An arginine on a strand of the bacterial small ribosomal subunit protein uS9 stood out in this basic site: the starting minibinder laid a tyrosine against it and gathered aspartates around its charge.

Target sequence: MSTKTTDTTMTRAVGRRKEASARVRITLGTGVISINDRELKQYFPALLMQQKVLAPLVVAGKDNAFDVSVKVVGGGTTGQAEAVRHGIARALVAWNPDFKPVLRAEGFMTRDARSKERKKPGLLKARRGRQWKKR

Starting binder: PAEIVREIIRRVEEAVANGESYRDAAVDAYERVDYARNNGEFASEEIKNTAFDFLDAFGDMLDEGGDFPEFAREFLRQQ

Folding the sequences together gives this model.
């Protein structure tokens, strides 16, 4: 039986929420989560924040399958926890794209649709009398 | 692989010249590399890993208070 196609060692992603940003690394492991070199419960003592961080792993059914290491900066506590959640979700999808539908359904892949400076003008909508003004 | 690092450095330096902090430029570059990975833009796993390695080292250097031009030159020398 050879269902493991590769011994993936590390997958990286970035998550962002308001002023907070999180660099996330996941590897196959036993469920150890480290944030800024602290245990999850030490860095986020409030249970609600812990649940935000764990949610993408739980939803993917992988809460004991990956070790996660995060470096997070900026923002407040809630923003940081949400940035970490976003980064873990992105890392999981990068590791296996089959996680994308379930993580998207829970809203963990969503950050404001508007990225900075990449004009996505006509794709959005144009049903309001397109102004002719200049841009 | 050194080519991808030089491109990231150029993007960072342009962003800073336009008024961004090094921290903001680093996060923007990380998001660009994340986008590139998701869209299959890297020619190899080695090039992709080098880009992420550089950006993680950059973030660590910023956390420690280092000097970007010196950090970038040293990273390139090791490529």
């Amino acid at each position: 039986m050879s269902t493991k196609t590769t011994d993936t060692t590390m997958t990286r992603a970035v998550g962002r929420r308001k002023e907070a940003s999180a660099r996330v690394r996941i590897t196959l492991g036993t469920g150890v989560i480290s944030i800024n070199d602290r245990e999850l419960k030490q860095y986020f003592p409030a249970l609600l924040m812990q649940q935000k961080v764990l949610a993408p792993l739980v939803v993917a059914g992988k809460d004991n399958a990956f070790d996660v290491s995060v470096k997070v900066v900026g923002g407040g506590t809630t923003g940081q926890a949400e940035a970490v959640r976003h980064g873990i979700a992105r890392a999981l999808v990068a590791w296996n794209p089959d996680f994308k539908p379930v993580l998207r359904a829970e809203g963990f892949m969503t950050r404001d649709a508007r990225s900075k400076e990449r004009k996505k003008p006509g794709l959005l909508k144009a049903r309001r009398g397109r102004q002719w003004k200049k841009r | 692989p050194a080519e991808i690092v030089r491109e990231i450095i150029r993007r960072v330096e342009e962003a800073v010249a336009n008024g961004e902090s090094y921290r903001d430029a680093a996060v923007d570059a990380y998001e660009r590399v994340d986008y590139a990975r998701n869209n299959g833009e890297f020619a190899s796993e080695e090039i992709k890993n080098t880009a992420f390695d550089f950006l993680d080292a950059f973030g660590d250097m910023l956390d420690e208070g280092g000097d970007f031009p010196e950090f970038a030159r040293e990273f390139l020398r090791q490529q």

That arginine, target R23, faced binder Y30 on helix 2 and D56, D60 and D63 on helix 3. Helix 2 also covered the target strand bearing A13, V14 and R16. All structures, and every gain, loss or unchanged result, were computed rather than measured.

## Position 34, glutamate

D to E at position 34, on helix 2, made the modelled interaction much stronger. Glutamate kept the hydrogen bond to the target's V14 backbone, packed against A13 and formed a salt bridge with R90, probably thanks to its longer reach. The binder shifted, losing contacts that included its D60 bridge to target K71. This mutant became the parent.

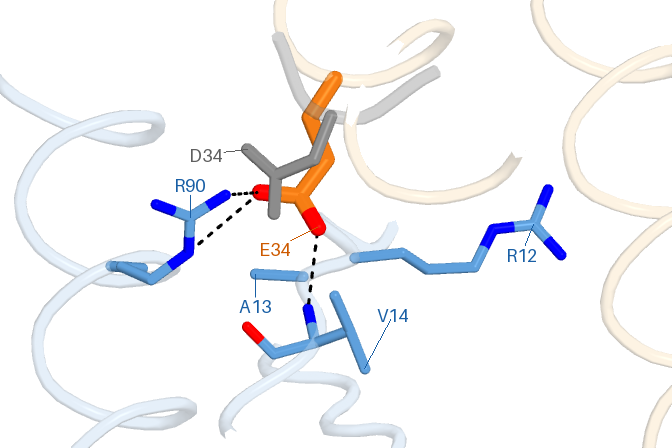
D to E at position 34, with the old side chain gray, the new one orange and target R12, A13, V14 and R90 blue. Each close-up shows one of several predicted models, with close polar atoms joined by dashes; a bond that most other predictions lack is treated as absent in the text.

## Position 59, methionine

G to M at position 59 scored far below the parent. The helix 3 glycine had only grazed target R23; methionine lay against target A13 in a different binding arrangement, suggesting that the original had no room for it.

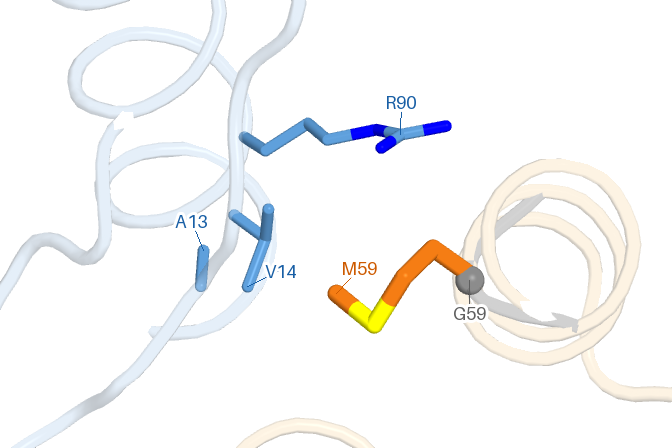
G to M at position 59 near target A13, V14 and R90, with the parent superimposed on the new pose.

## Position 60, serine

With D to S at position 60, the modelled interaction became much weaker. The aspartate had paired with target R23, a charge that serine cannot balance, and the mutant could not be placed reliably.

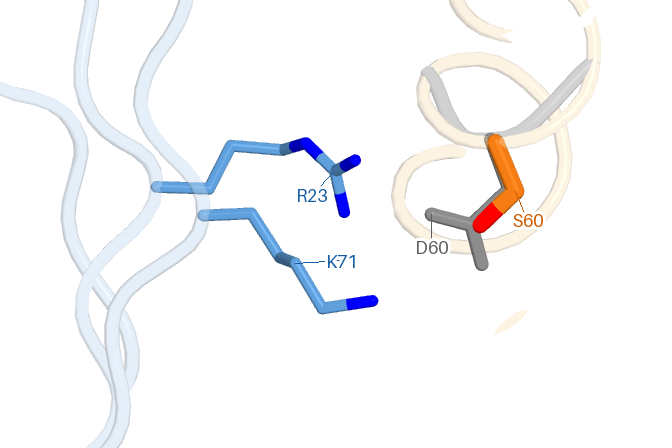
D to S at position 60, overlaid on the parent's pose beside target R23 and K71.

## Position 23, phenylalanine

R to F at position 23 fell far below the parent. The binder's own R23, on helix 2, had rested on target V73. A rigid ring may fit there less well than a flexible chain, but the mutant's placement was too uncertain to tell.

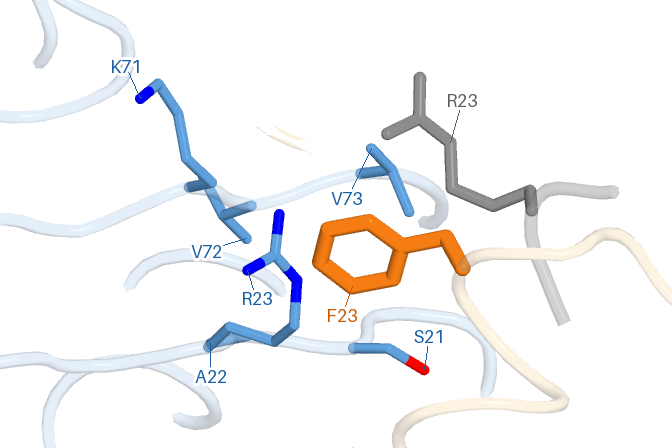
R to F at binder position 23, with target S21, A22, R23, K71, V72 and V73.

## Position 34, leucine

E to L at position 34 greatly weakened the modelled interaction. Leucine packed along target R12, A13 and V14 but could neither bond to the backbone nor pair with R90. Binder E31 took up R90 in a shifted pose, apparently without making up the loss.

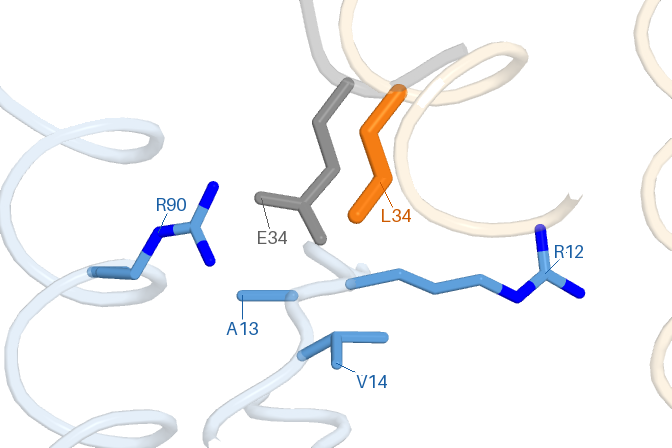
E to L at position 34, with target R12, A13, V14 and R90.

## Position 56, tryptophan

The mutant with D to W at position 56 scored far below the parent. Salt bridges to target R12, R23 and R25 gave way to packing on R23, V24, R25 and K71, while the backbone hydrogen bond to R23 survived. A shift also brought binder R23 near target R23, probably adding repulsion.

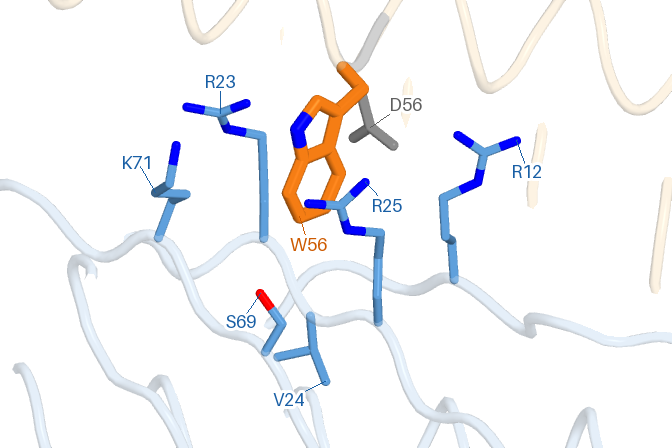
D to W at position 56 among target R12, R23, V24, R25, S69 and K71, with the parent superimposed on the new pose.

## Position 34, proline

E to P at position 34 left the modelled interaction much weaker. Proline held none of glutamate's contacts and may have distorted helix 2. The binder shifted, and despite new contacts elsewhere, its R37 lost the hydrogen bond to the target's R12 backbone.

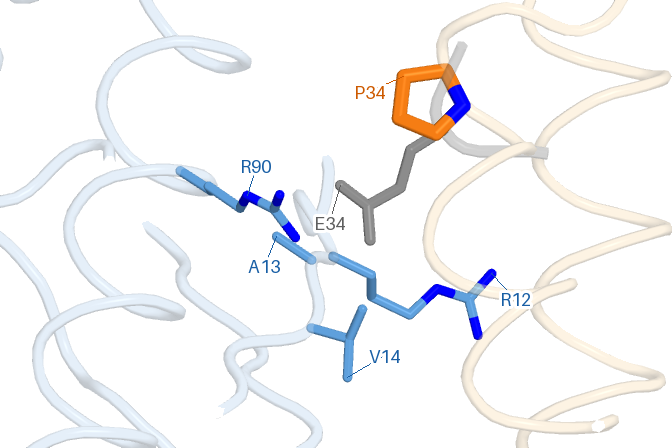
E to P at position 34, with target R12, A13, V14 and R90.

## Position 27, phenylalanine

V to F at position 27 scored far below the parent. The helix 2 valine had nestled against target V14 and R16; phenylalanine met target R12, A13, V14, R23 and R25 with the binder docked differently. The ring was probably too large for valine's place.

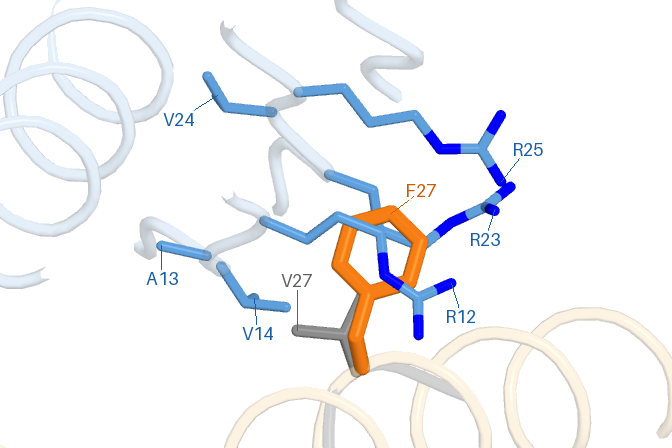
V to F at position 27 among target R12, A13, V14, R23, V24 and R25, with the parent superimposed on the new pose.

## Position 60, glycine

After D to G at position 60, the modelled interaction weakened sharply. The bridge to target R23 vanished, and glycine merely brushed target R90 in a rearranged complex. As with serine, the missing charge was a likely cause.

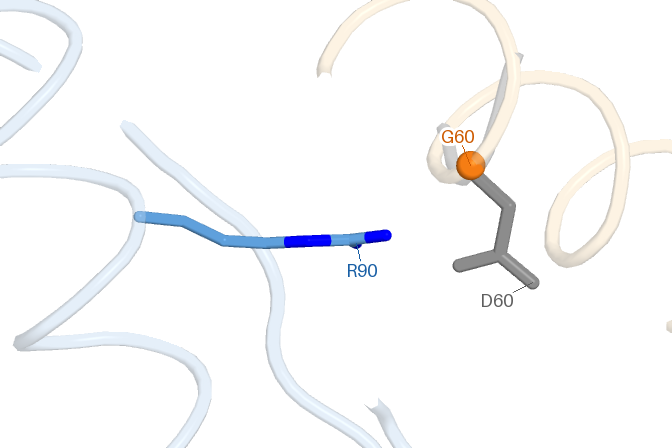
D to G at position 60 near target R90, with the parent superimposed on the new pose.

## Position 56, phenylalanine

D to F at position 56 came in far below the parent. The ring lay on target R12, R23, V24 and R25 without aspartate's salt bridges, and a shift separated binder D28 from target R16. Aromatic packing again seemed a poor exchange for charge.

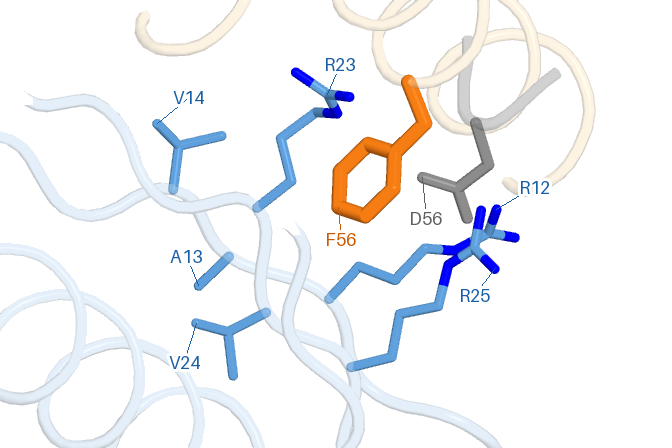
D to F at position 56, with target R12, A13, V14, R23, V24 and R25.

## Position 37, aspartate

R to D at position 37 made the modelled interaction far weaker. Arginine had reached from helix 2 to hydrogen-bond with the target's R12 backbone. Aspartate, shorter and unable to donate that bond, found no lasting partner, and the binder adopted another pose.

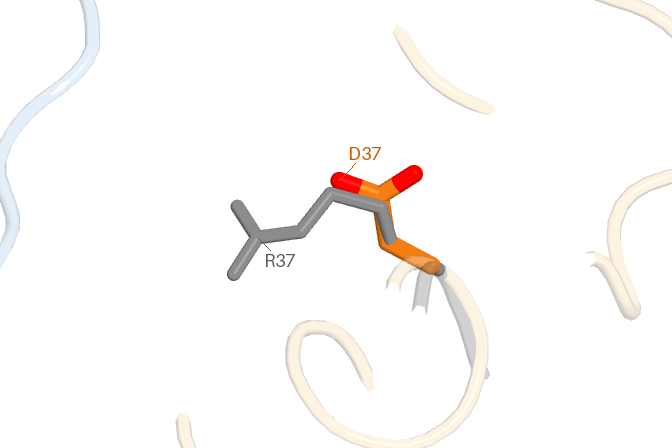
R to D at position 37, with the parent superimposed on the new pose and no target residue close enough to draw.

## Position 23, asparagine

R to N at position 23 scored far below the parent. Asparagine scarcely reached target V73, and binder V27 slipped off target V14. Arginine's long chain may have helped seat this end of helix 2.

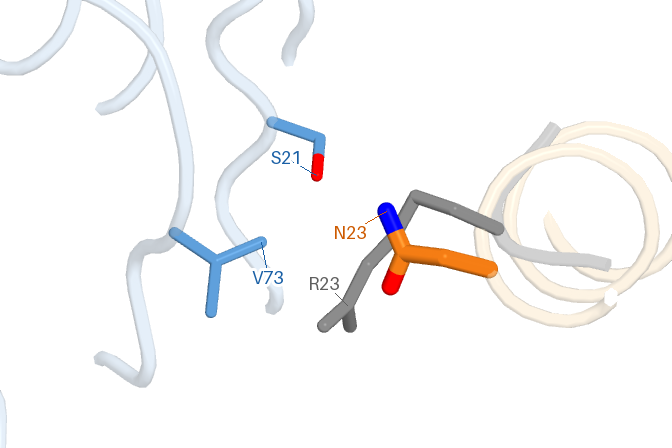
R to N at binder position 23, with target S21 and V73.

## Position 34, tyrosine

E to Y at position 34 weakened the modelled interaction greatly. No dependable arrangement emerged, so its contacts were unknown, but a bulky, neutral tyrosine could not have reproduced glutamate's salt bridge with target R90.

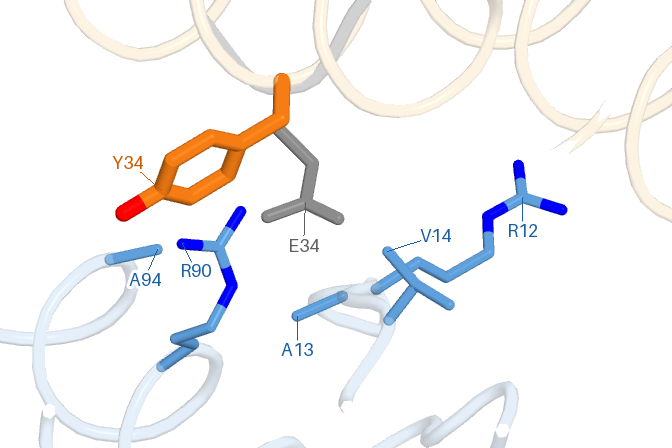
E to Y at position 34, overlaid on the parent's pose beside target R12, A13, V14, R90 and A94.

## Position 36, leucine

A to L at position 36 scored above the parent. Neither residue made steady contact with the target, so direct contacts did not explain the gain. The pose shifted, perhaps because leucine altered how helix 2 packed within the binder. This mutant, retaining E34, became the parent.

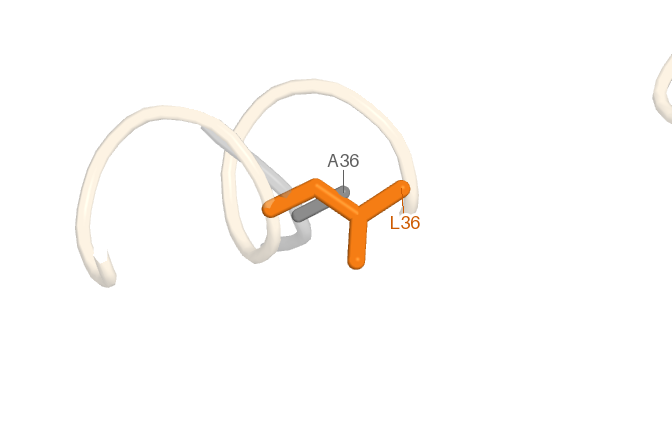
A to L at position 36, with no target residue close enough to draw.

## Position 23, leucine

With R to L at position 23, the modelled interaction grew much weaker. Arginine had packed against target V73, whereas this mutant had no reliable placement. As with phenylalanine, hydrophobicity alone seemed insufficient.

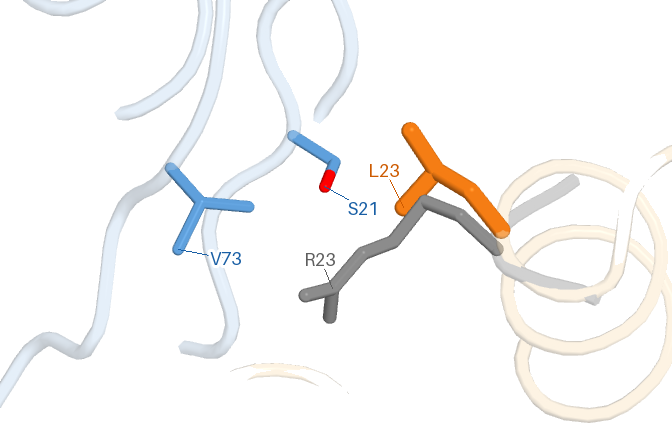
R to L at binder position 23, overlaid on the parent's pose beside target S21 and V73.

## Position 45, isoleucine

E to I at position 45 scored about level with the parent. The helix 3 glutamate had no stable target partner, and isoleucine only skimmed target D7, suggesting a peripheral position. The substitution was not kept.

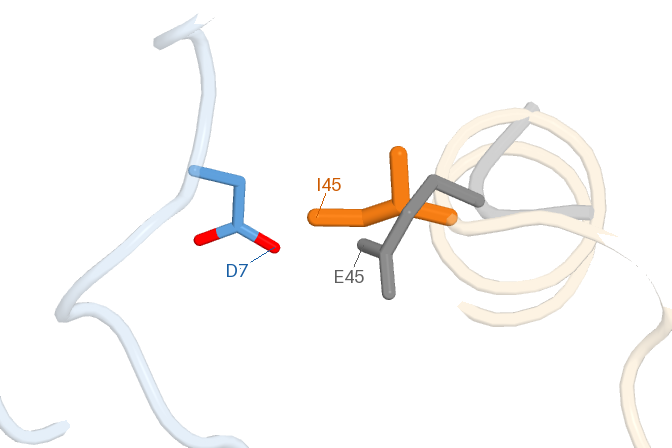
E to I at position 45, with target D7.

## The resulting design

The best design combined D to E at position 34 with A to L at position 36. It scored far above the start, and its interface was predicted with confidence.

Final binder: PAEIVREIIRRVEEAVANGESYRDAAVDAYERVEYLRNNGEFASEEIKNTAFDFLDAFGDMLDEGGDFPEFAREFLRQQ

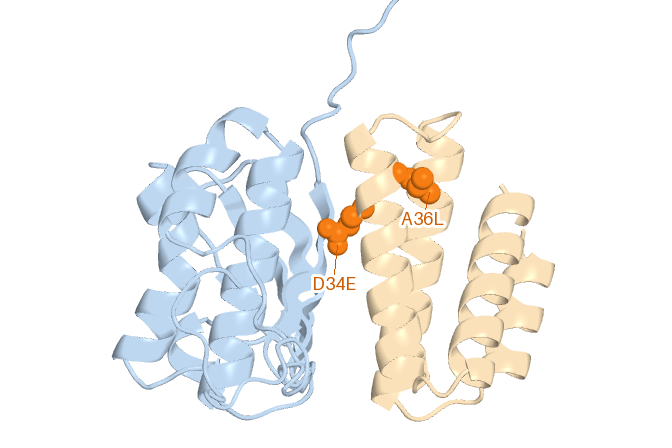
The final complex, with the target pale blue, the binder pale orange and the substituted E34 and L36 as orange spheres.

The predictions favored acids placed precisely against the target's arginines. On helix 3, D56 engaged target R12, R23 and R25, and D60 engaged R23. On helix 2, position 34 did best as glutamate, reaching both the target's V14 backbone and R90. Binder D28, E31, D53 and D63 added salt bridges, and Y30 and F52 added packing, though none was tested by substitution.

Even against this basic surface, the predictions preferred binder arginines at position 23, on target V73, and position 37, at the target's R12 backbone. They also favored compact V27 and G59, and leucine at position 36, outside the direct contacts. The changes to avoid, on this computed evidence, were neutralizing the bridging acids, replacing those arginines and adding bulk where the helices already lay close to the target.